Student: The target is a MORN repeat-containing protein from Faustovirus.

Target sequence: MSFEVLPDEMIVEMMWLVPRAYGHLSQLNKRCKGIVAPHLEWAKTASCAKVTAENIEYWVLPNGQRHGKYKSYFDTGDLGYEATYVDGMKHGNSVAWDKSGHLCYKFQWVNNEFHGENITYLFDGATVITRYNRGKCIEVIQI

Starting minibinder sequence: MKELRKLLKDIKKDPKAPGVMESMLRAFRAKLEELKENGGSMEAVDEAPEIAAEMEDAVYGKDDNQ

Computed backbone of the complex, before any changes:
């Protein structure tokens, strides 16, 4: 019995049971590709393996690329750094804290380039805010 | 920016040295505070986060697109 005779929901259910099947289903034919395509982000997350080392943890796709949250901890166990990766590239935020738990900076990324607002929290309580478009600083909002 | 670039070079030599994260945070924030006090240009205020990003890559590792 070919996949052409199965209902759409059974094809999705097969993907849920075996997340790594997403790649095969997406390449079989146009119908299967259309059925599984809306679940791409879920399938990537479900296929990731967690890597844990002293004071760091992150997730990797089957091809070894980082995908999802990267976290680094101080030796106290407190979170010190967090970044979001999509297909091996920074995409979303990278955020750093001091040992007291106060934000030190928050950078915004699209595909390893600054994009959006970069905020740095200074020792005197002031902030520096710069805005980027595709890696290029276009505005200093606050010094 | 010599201070940040020197720190970046030191970090690349030993990215797992104790206190590297604290050193990075302190140096980056201090440079921006200096630029704020001295009325730094857009180019100067931009360069510091770029160096900080290179420090992030050195400390927290690299991926396939680096």
């Amino acid at each position: 019995m070919s996949f052409e005779v199965l209902p759409d929901e059974m094809i999705v259910e097969m993907m849920w049971l075996v997340p790594r099947a997403y790649g095969h289903l997406s390449q079989l034919n146009k119908r299967c590709k259309g059925i599984v395509a809306p679940h791409l982000e879920w399938a990537k997350t479900a296929s990731c393996a967690k890597v844990t080392a002293e004071n760091i943890e992150y997730w990797v796709l089957p091809n070894g690329q980082r995908h999802g949250k990267y976290k680094s901890y101080f030796d106290t166990g407190d979170l010190g750094y967090e970044a979001t990766y999509v297909d091996g590239m920074k995409h979303g935020n990278s955020v750093a804290w001091d040992k007291s738990g106060h934000l030190c900076y928050k950078f915004q990324w699209v595909n390893n380039e600054f994009h959006g607002e970069n905020i740095t929290y200074l020792f005197d309580g002031a902030t520096v805010i710069t805005r980027y478009n595709r890696g290029k600083c276009i505005e200093v909002i606050q010094i | 920016m010599k201070e940040l670039r020197k720190l970046l070079k030191d970090i690349k030599k030993d990215p797992k040295a104790p206190g590297v994260m604290e050193s990075m945070l302190r140096a980056f924030r201090a440079k921006l505070e200096e630029l704020k006090e001295n009325g730094g240009s857009m180019e100067a205020v931009d360069e510091a986060p770029e160096i900080a990003a290179e420090m992030e890559d050195a400390v927290y590792g690299k991926d396939d697109n680096q």

Tutor: All the structures and binding outcomes here are predicted, not measured.

Student: Which way does affinity for the target move with Glu56Asp, in the binder's helix 3?

Tutor: Sharply downward, by prediction. Glu56 hydrogen-bonds to the target's Tyr81, Ser94 and Tyr105 and forms a salt bridge with its Lys90. With aspartate, the binder has no reliable placement. The charge is the same but the side chain is one carbon shorter, so it probably cannot reach those partners. The starting design remains the baseline.

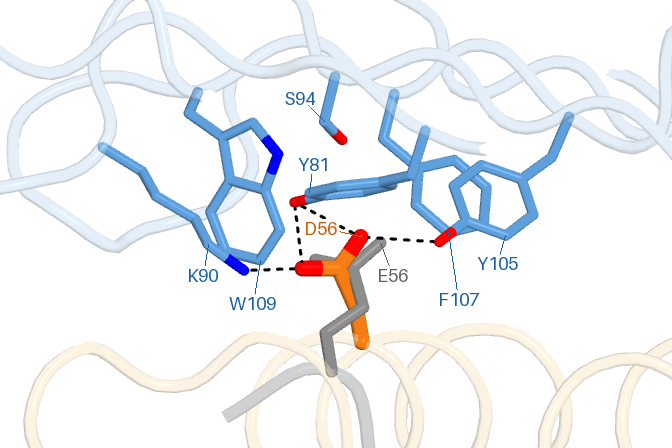
Glu56Asp near target Tyr81, Lys90, Ser94 and Tyr105, with the old side chain gray, the new one orange and target residues blue. In every panel, a dashed line is a polar contact in that particular model; a bond that most other predictions lack is treated as absent in the text.

Student: Does the Glu56Tyr variant bind more tightly than the baseline?

Tutor: No; predicted binding is far weaker, and again no dependable complex emerges. Tyrosine has length and a hydroxyl, but its bulky, neutral ring seems a poor substitute for a carboxylate beside the target's Lys90. Glu56 stays.

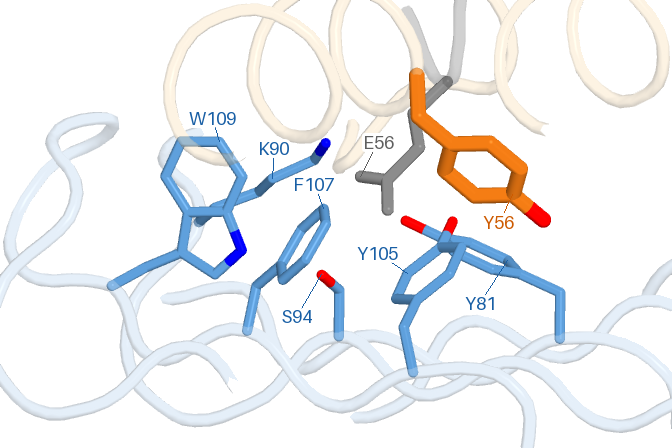
Glu56Tyr laid onto the earlier pose, among target Tyr81, Lys90, Ser94 and Tyr105.

Student: Does Leu32Met, in helix 2, make the binder hold on more tightly?

Tutor: Seemingly yes; its modelled grip improves. Like leucine, methionine rests against the target's Thr120 and Val128. Elsewhere, binder Arg29 gains a salt bridge to target Asp98, and the backbone of binder Gly61 hydrogen-bonds to target Arg66. The flexible, unbranched side chain may let the helix settle better, though its own contacts do not explain the gain. Leu32Met joins the baseline.

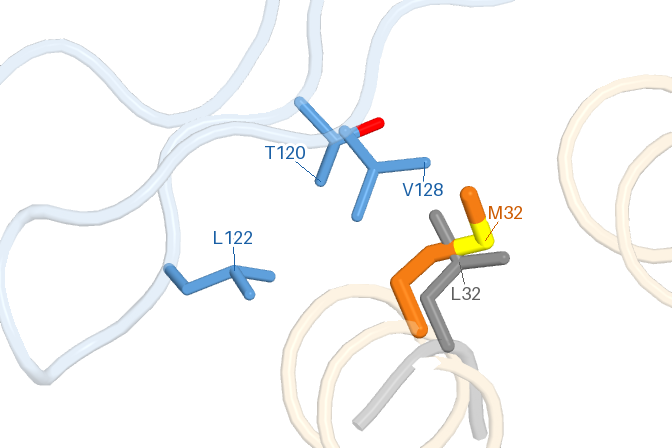
Leu32Met beside target Thr120, Leu122 and Val128.

Student: Is the binder predicted to bind more strongly with the loop edit Lys62Asn?

Tutor: No, it appears comparable. Lysine only grazes the target's Arg66, while asparagine lies against it. The closer contact brings no evident benefit, so Lys62 stays.

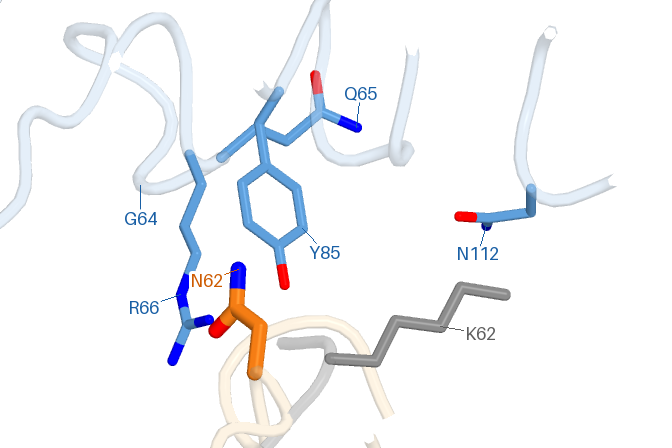
Lys62Asn near target Gly64, Gln65 and Arg66.

Student: Does Glu50Asp, in helix 3, tend to improve or spoil binding?

Tutor: It is predicted to spoil it badly. Glu50 lies against the target's Phe114, and with aspartate the binding arrangement becomes uncertain. Glutamate's extra methylene may cover the ring while holding the charge away from it, although that contact alone hardly accounts for so large a loss. The edit is dropped.

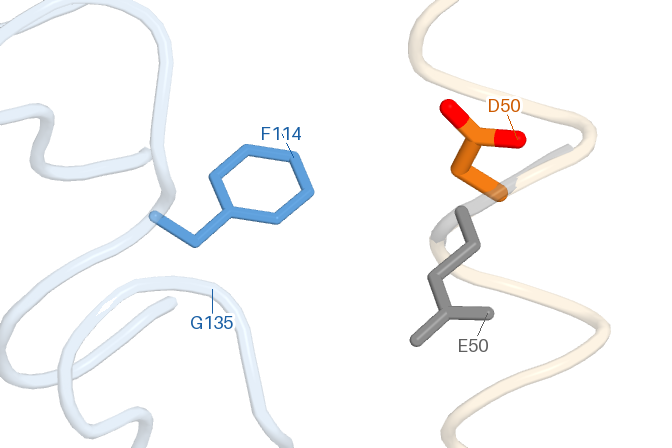
Glu50Asp beside target Phe114 and Gly135.

Student: Where does affinity go with Lys36Phe, Ala52Lys, Glu56His and Lys62Asn together?

Tutor: Far downward in the prediction, and the binder sits differently. In helix 2, Lys36 touches the target's Leu122, Ala126 and Ile143, whereas Phe36 lands on its Tyr81, Ala96, Cys104 and Tyr105. The other edited residues make no lasting contact, so Ala52's contact with target Phe107 and Glu56's polar network are gone. No single edit can be blamed, and none is kept.

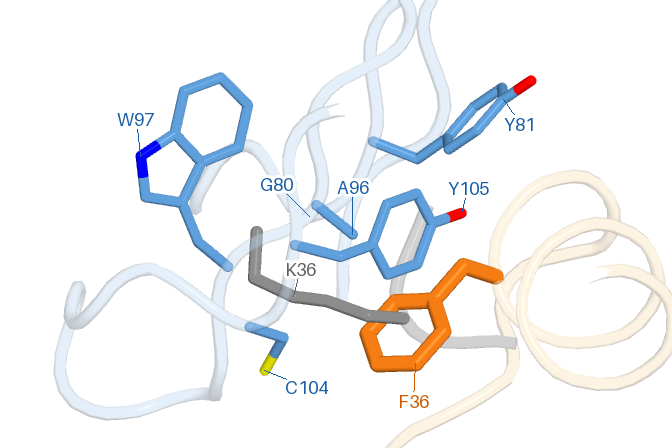
Lys36Phe with the old binder laid onto the new pose, near target Tyr81, Ala96, Cys104 and Tyr105.

Student: Does Gln66Asn, at the binder's C-terminus, give tighter binding than the baseline?

Tutor: No, computed binding is essentially unchanged. Glutamine has no stable partner, and asparagine merely brushes the target's Asn112. This loop end seems to contribute little, and Gln66 stays.

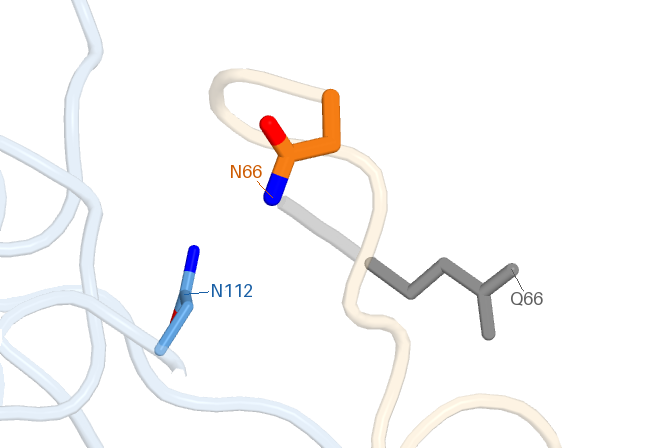
Gln66Asn near target Asn112, with the old binder laid onto the new pose.

Student: Does the Ala52Gln variant, in helix 3, hold on more tightly?

Tutor: Seemingly not; its predicted grip loosens greatly. Alanine touches the target's Phe107. Glutamine also reaches target Phe114 and Tyr132 and hydrogen-bonds to Asn118, Thr130 and Tyr132. But the binder shifts: its Glu22 leaves target Phe74, and its Lys36 leaves target Ala126 and Ile143. The larger side chain may act as a wedge, gaining local contacts at the expense of the overall fit. Ala52 stays.

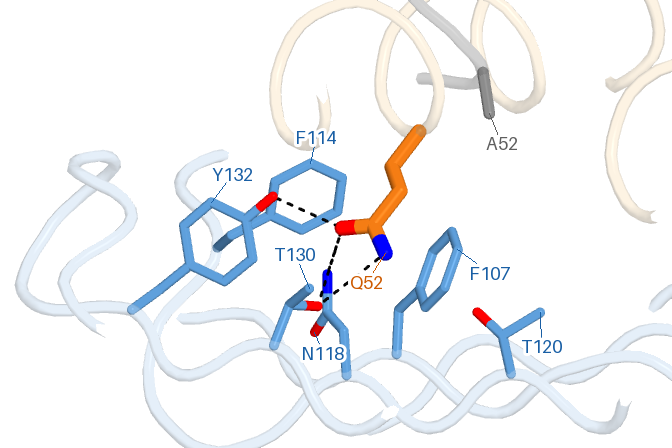
Ala52Gln among target Phe107, Phe114, Asn118, Thr130 and Tyr132.

Student: Is Glu56His on its own predicted to bind more strongly?

Tutor: No, it is predicted to bind more weakly. Histidine leans on the target's Tyr70 and Tyr81 but makes neither glutamate's hydrogen bonds nor its salt bridge. Binder Ala52 and Ala53 also lose target Phe107 and Phe114, respectively. Together with the aspartate and tyrosine rounds, this suggests that position 56 needs both reach and negative charge. The baseline stands.

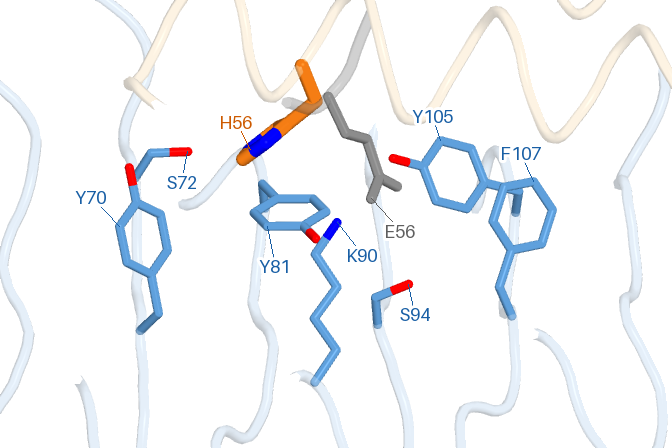
Glu56His near target Tyr70, Tyr81, Lys90, Ser94 and Tyr105.

Student: Does Tyr60Trp, at the end of helix 3, tend to help or harm binding?

Tutor: It harms modelled binding severely. Tyr60 nestles against the target's Tyr70, Ser72 and Tyr81, and its backbone hydrogen-bonds to target Arg66. With tryptophan, the binder cannot be placed with confidence. The double ring is plausibly too large for this spot, and the edit is discarded.

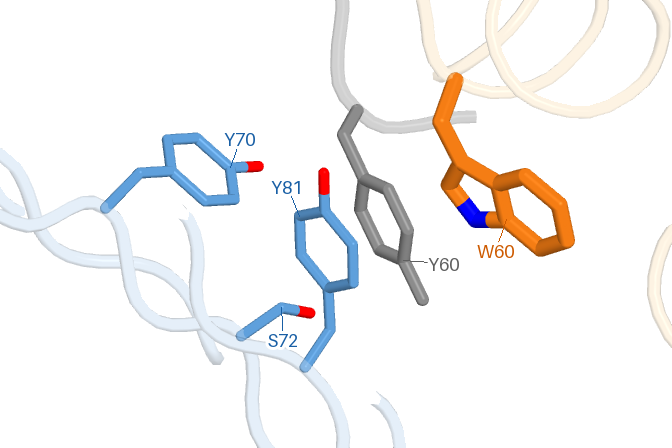
Tyr60Trp laid onto the earlier pose, beside target Tyr70, Ser72 and Tyr81.

Student: Which direction does affinity take with Arg26Lys, Arg29Gly, Asp46Glu and Asn65Thr?

Tutor: Downward, as predicted. In helix 2, Arg29 pairs with the target's Asp98, lies along its Cys104 and Phe123, and hydrogen-bonds to its Tyr121 backbone. Glycine loses all of that. Lys26 gives up a faint touch on target Phe123, and Thr65, in the binder's tail, loses a hydrogen bond to target Tyr58. Glu46, in helix 3, still meets target Cys137, but its hydrogen bond to target Tyr132 now involves backbone. Losing Arg29 is a likely cause, though this round does not isolate it. None of the edits carries forward.

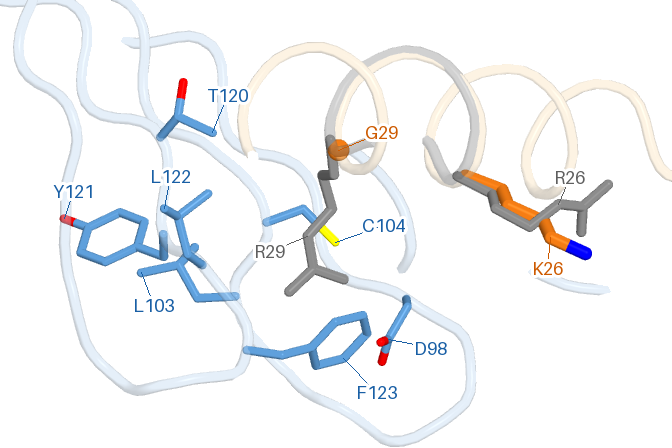
Arg29Gly and Arg26Lys near target Asp98, Cys104, Tyr121 and Phe123.

Student: Does the Pro49Val variant bind more tightly than the baseline?

Tutor: Yes, it is expected to bind more tightly. Valine keeps proline's contacts with the target's Phe107 and Phe114 and adds Tyr132. It may fill this aromatic patch better, and it restores a backbone NH within helix 3. The gain comes even though binder Asp57 loses its salt bridge to target Lys90. Pro49Val joins Leu32Met in the baseline.

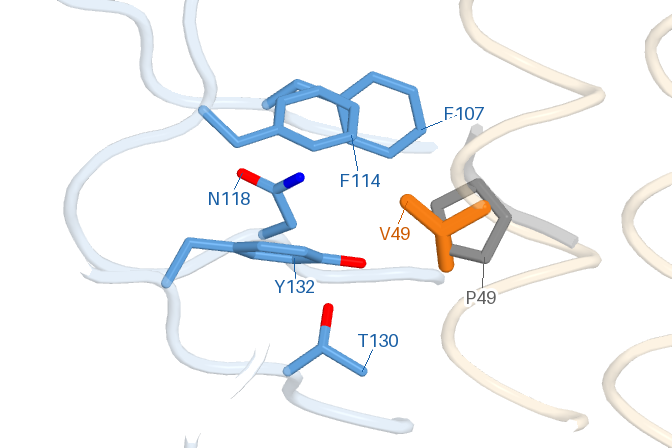
Pro49Val against target Phe107, Phe114 and Tyr132.

Student: Does the binder hold on more tightly with Glu22Tyr, Val49Glu, Ala53Leu and Tyr60Ile?

Tutor: Seemingly not; its computed grip is much looser, and its position shifts. In helix 2, Tyr22 loses glutamate's salt bridge to the target's Lys99. Glu49 brings a charge to the aromatic patch and loses target Phe107. Leu53 meets target Trp109 and Phe114, as alanine does, while Ile60 loses target Ser72 and the backbone bond to Arg66. Any of these could contribute, and all are dropped.

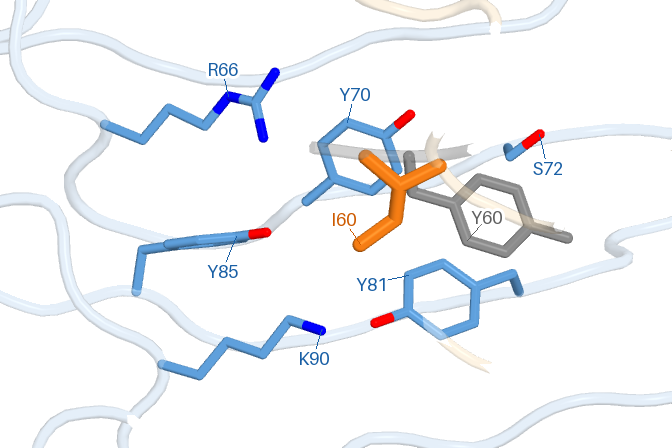
Tyr60Ile near target Arg66, Tyr70, Ser72 and Tyr81.

Student: Is the Gln66Glu variant predicted to bind more strongly?

Tutor: No, the prediction is about the same. In this baseline, Gln66 skims the target's Tyr58, and glutamate finds no regular partner. As with asparagine, the terminus seems too loosely engaged to matter. The baseline is unchanged.

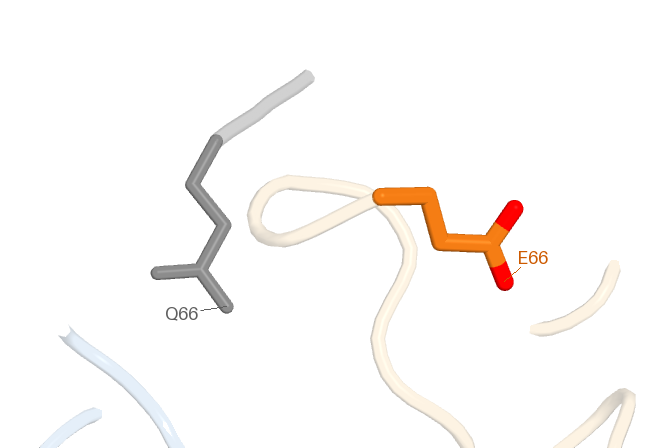
Gln66Glu with the old binder laid onto the new pose and no target residue close enough to draw.

Student: Do Glu22Asn, Phe28Met, Met32Ala and Lys62Arg together tend to improve or spoil binding?

Tutor: They tend to spoil predicted binding. Asn22 loses the target's Phe74 and Lys99. Further along helix 2, Met28 keeps target Tyr105 and Phe107 but loses Thr120, while Ala32 keeps Thr120 but loses Val128. Arg62 gains a hydrogen bond to the target's Gly64 backbone, yet puts positive charge near its Arg66. Thinner hydrophobic packing is a reasonable explanation, but the effects cannot be separated. None is kept.

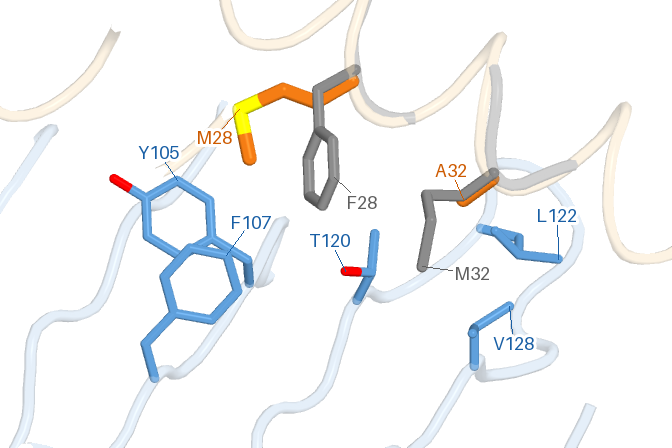
Phe28Met and Met32Ala over target Tyr105, Phe107, Thr120 and Val128.

Student: Which way does affinity move with Arg29Ile?

Tutor: Steeply downward in the prediction, with no trustworthy bound arrangement. Short, branched isoleucine cannot supply arginine's salt bridge to the target's Asp98 or its hydrogen bond to the target's Tyr121 backbone. This fits the round containing Arg29Gly and suggests that a long, positively charged side chain matters here. Arg29 stays.

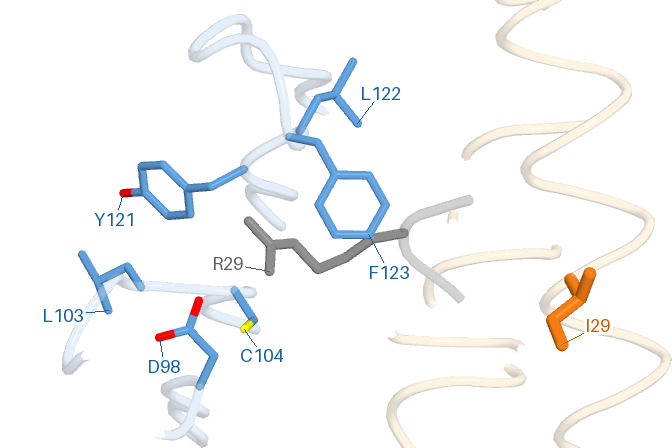
Arg29Ile laid onto the earlier pose, near target Asp98, Cys104, Tyr121 and Phe123.

Student: With Leu25Phe, Glu33Gln, Val49Asn and Tyr60Phe, does the binder bind more tightly than the baseline?

Tutor: Yes, modelled binding is tighter. In helix 2, Phe25 keeps leucine's contacts with the target's Cys104 and Tyr105 and spreads onto its Phe74, Gly80, Tyr81 and Ala96. Glu33 holds a negative charge near target Asp124, whereas neutral Gln33 hydrogen-bonds to that residue and to the target's Phe123 backbone, and touches its Leu122. Binder Lys36 also gains a salt bridge with Asp124.

In helix 3, Asn49 gives up target Phe107, keeps Phe114, and hydrogen-bonds to Thr130 and Tyr132. Phe60 retains tyrosine's contacts, suggesting that the hydroxyl is dispensable. Broader packing and relief of charge repulsion may both help, but the credit belongs to the set, which becomes the baseline.

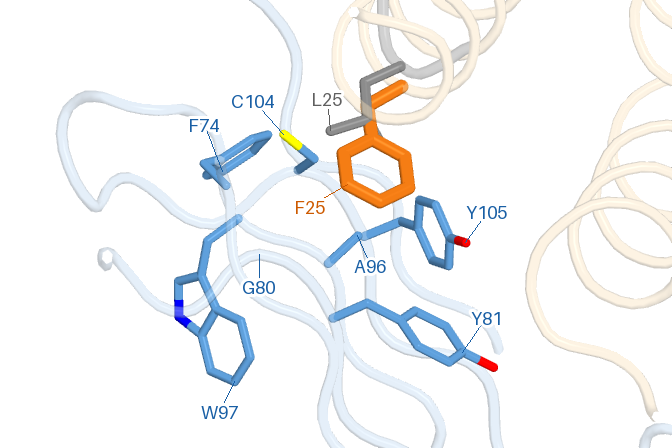
Leu25Phe among target Phe74, Gly80, Tyr81, Ala96, Cys104 and Tyr105.

Student: Which design is best overall?

Tutor: That one. It differs from the start by Leu25Phe, Leu32Met, Glu33Gln, Pro49Asn and Tyr60Phe, and is predicted to bind far better, with a confidently modelled interface.

Final sequence: MKELRKLLKDIKKDPKAPGVMESMFRAFRAKMQELKENGGSMEAVDEANEIAAEMEDAVFGKDDNQ

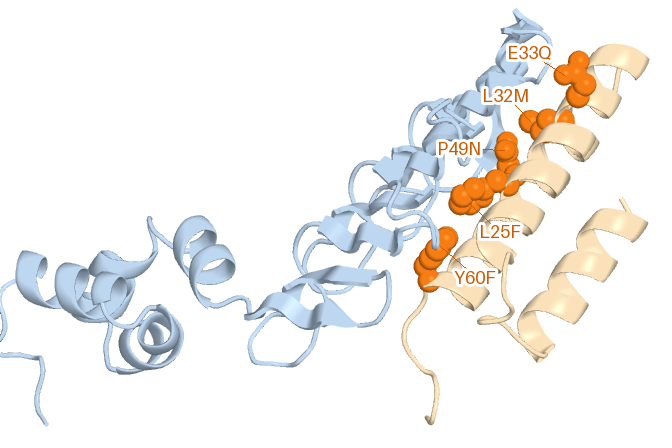
The whole final complex, with the target pale blue, the binder pale orange and side chains that differ from the start as orange spheres.

Student: What does this target want from a binder?

Tutor: The predictions favor two helices lying across its aromatic-rich strands, anchored by long charged side chains. Binder Glu56 reaches the target's Tyr81, Ser94, Tyr105 and Lys90, and binder Arg29 reaches its Asp98 and Tyr121 backbone. Glutamate is also strongly preferred to aspartate at binder position 50, beside target Phe114.

On the binder's helix 2, they favor substantial hydrophobic residues: methionine at 32 and, judging only from combined edits, phenylalanine at 25 and 28, along with neutral glutamine at 33 near target Asp124. On helix 3, they favor small alanine at 52 and a single aromatic ring at 60. At 49, valine beats proline, and asparagine works within the best combination.

They argue against shortening Glu50, replacing Glu56 or Arg29, and enlarging positions 52 or 60. The single edits at 62 and 66 make little difference. Extra contacts are no guarantee either: they can come with weaker predicted binding when the rest of the binder shifts.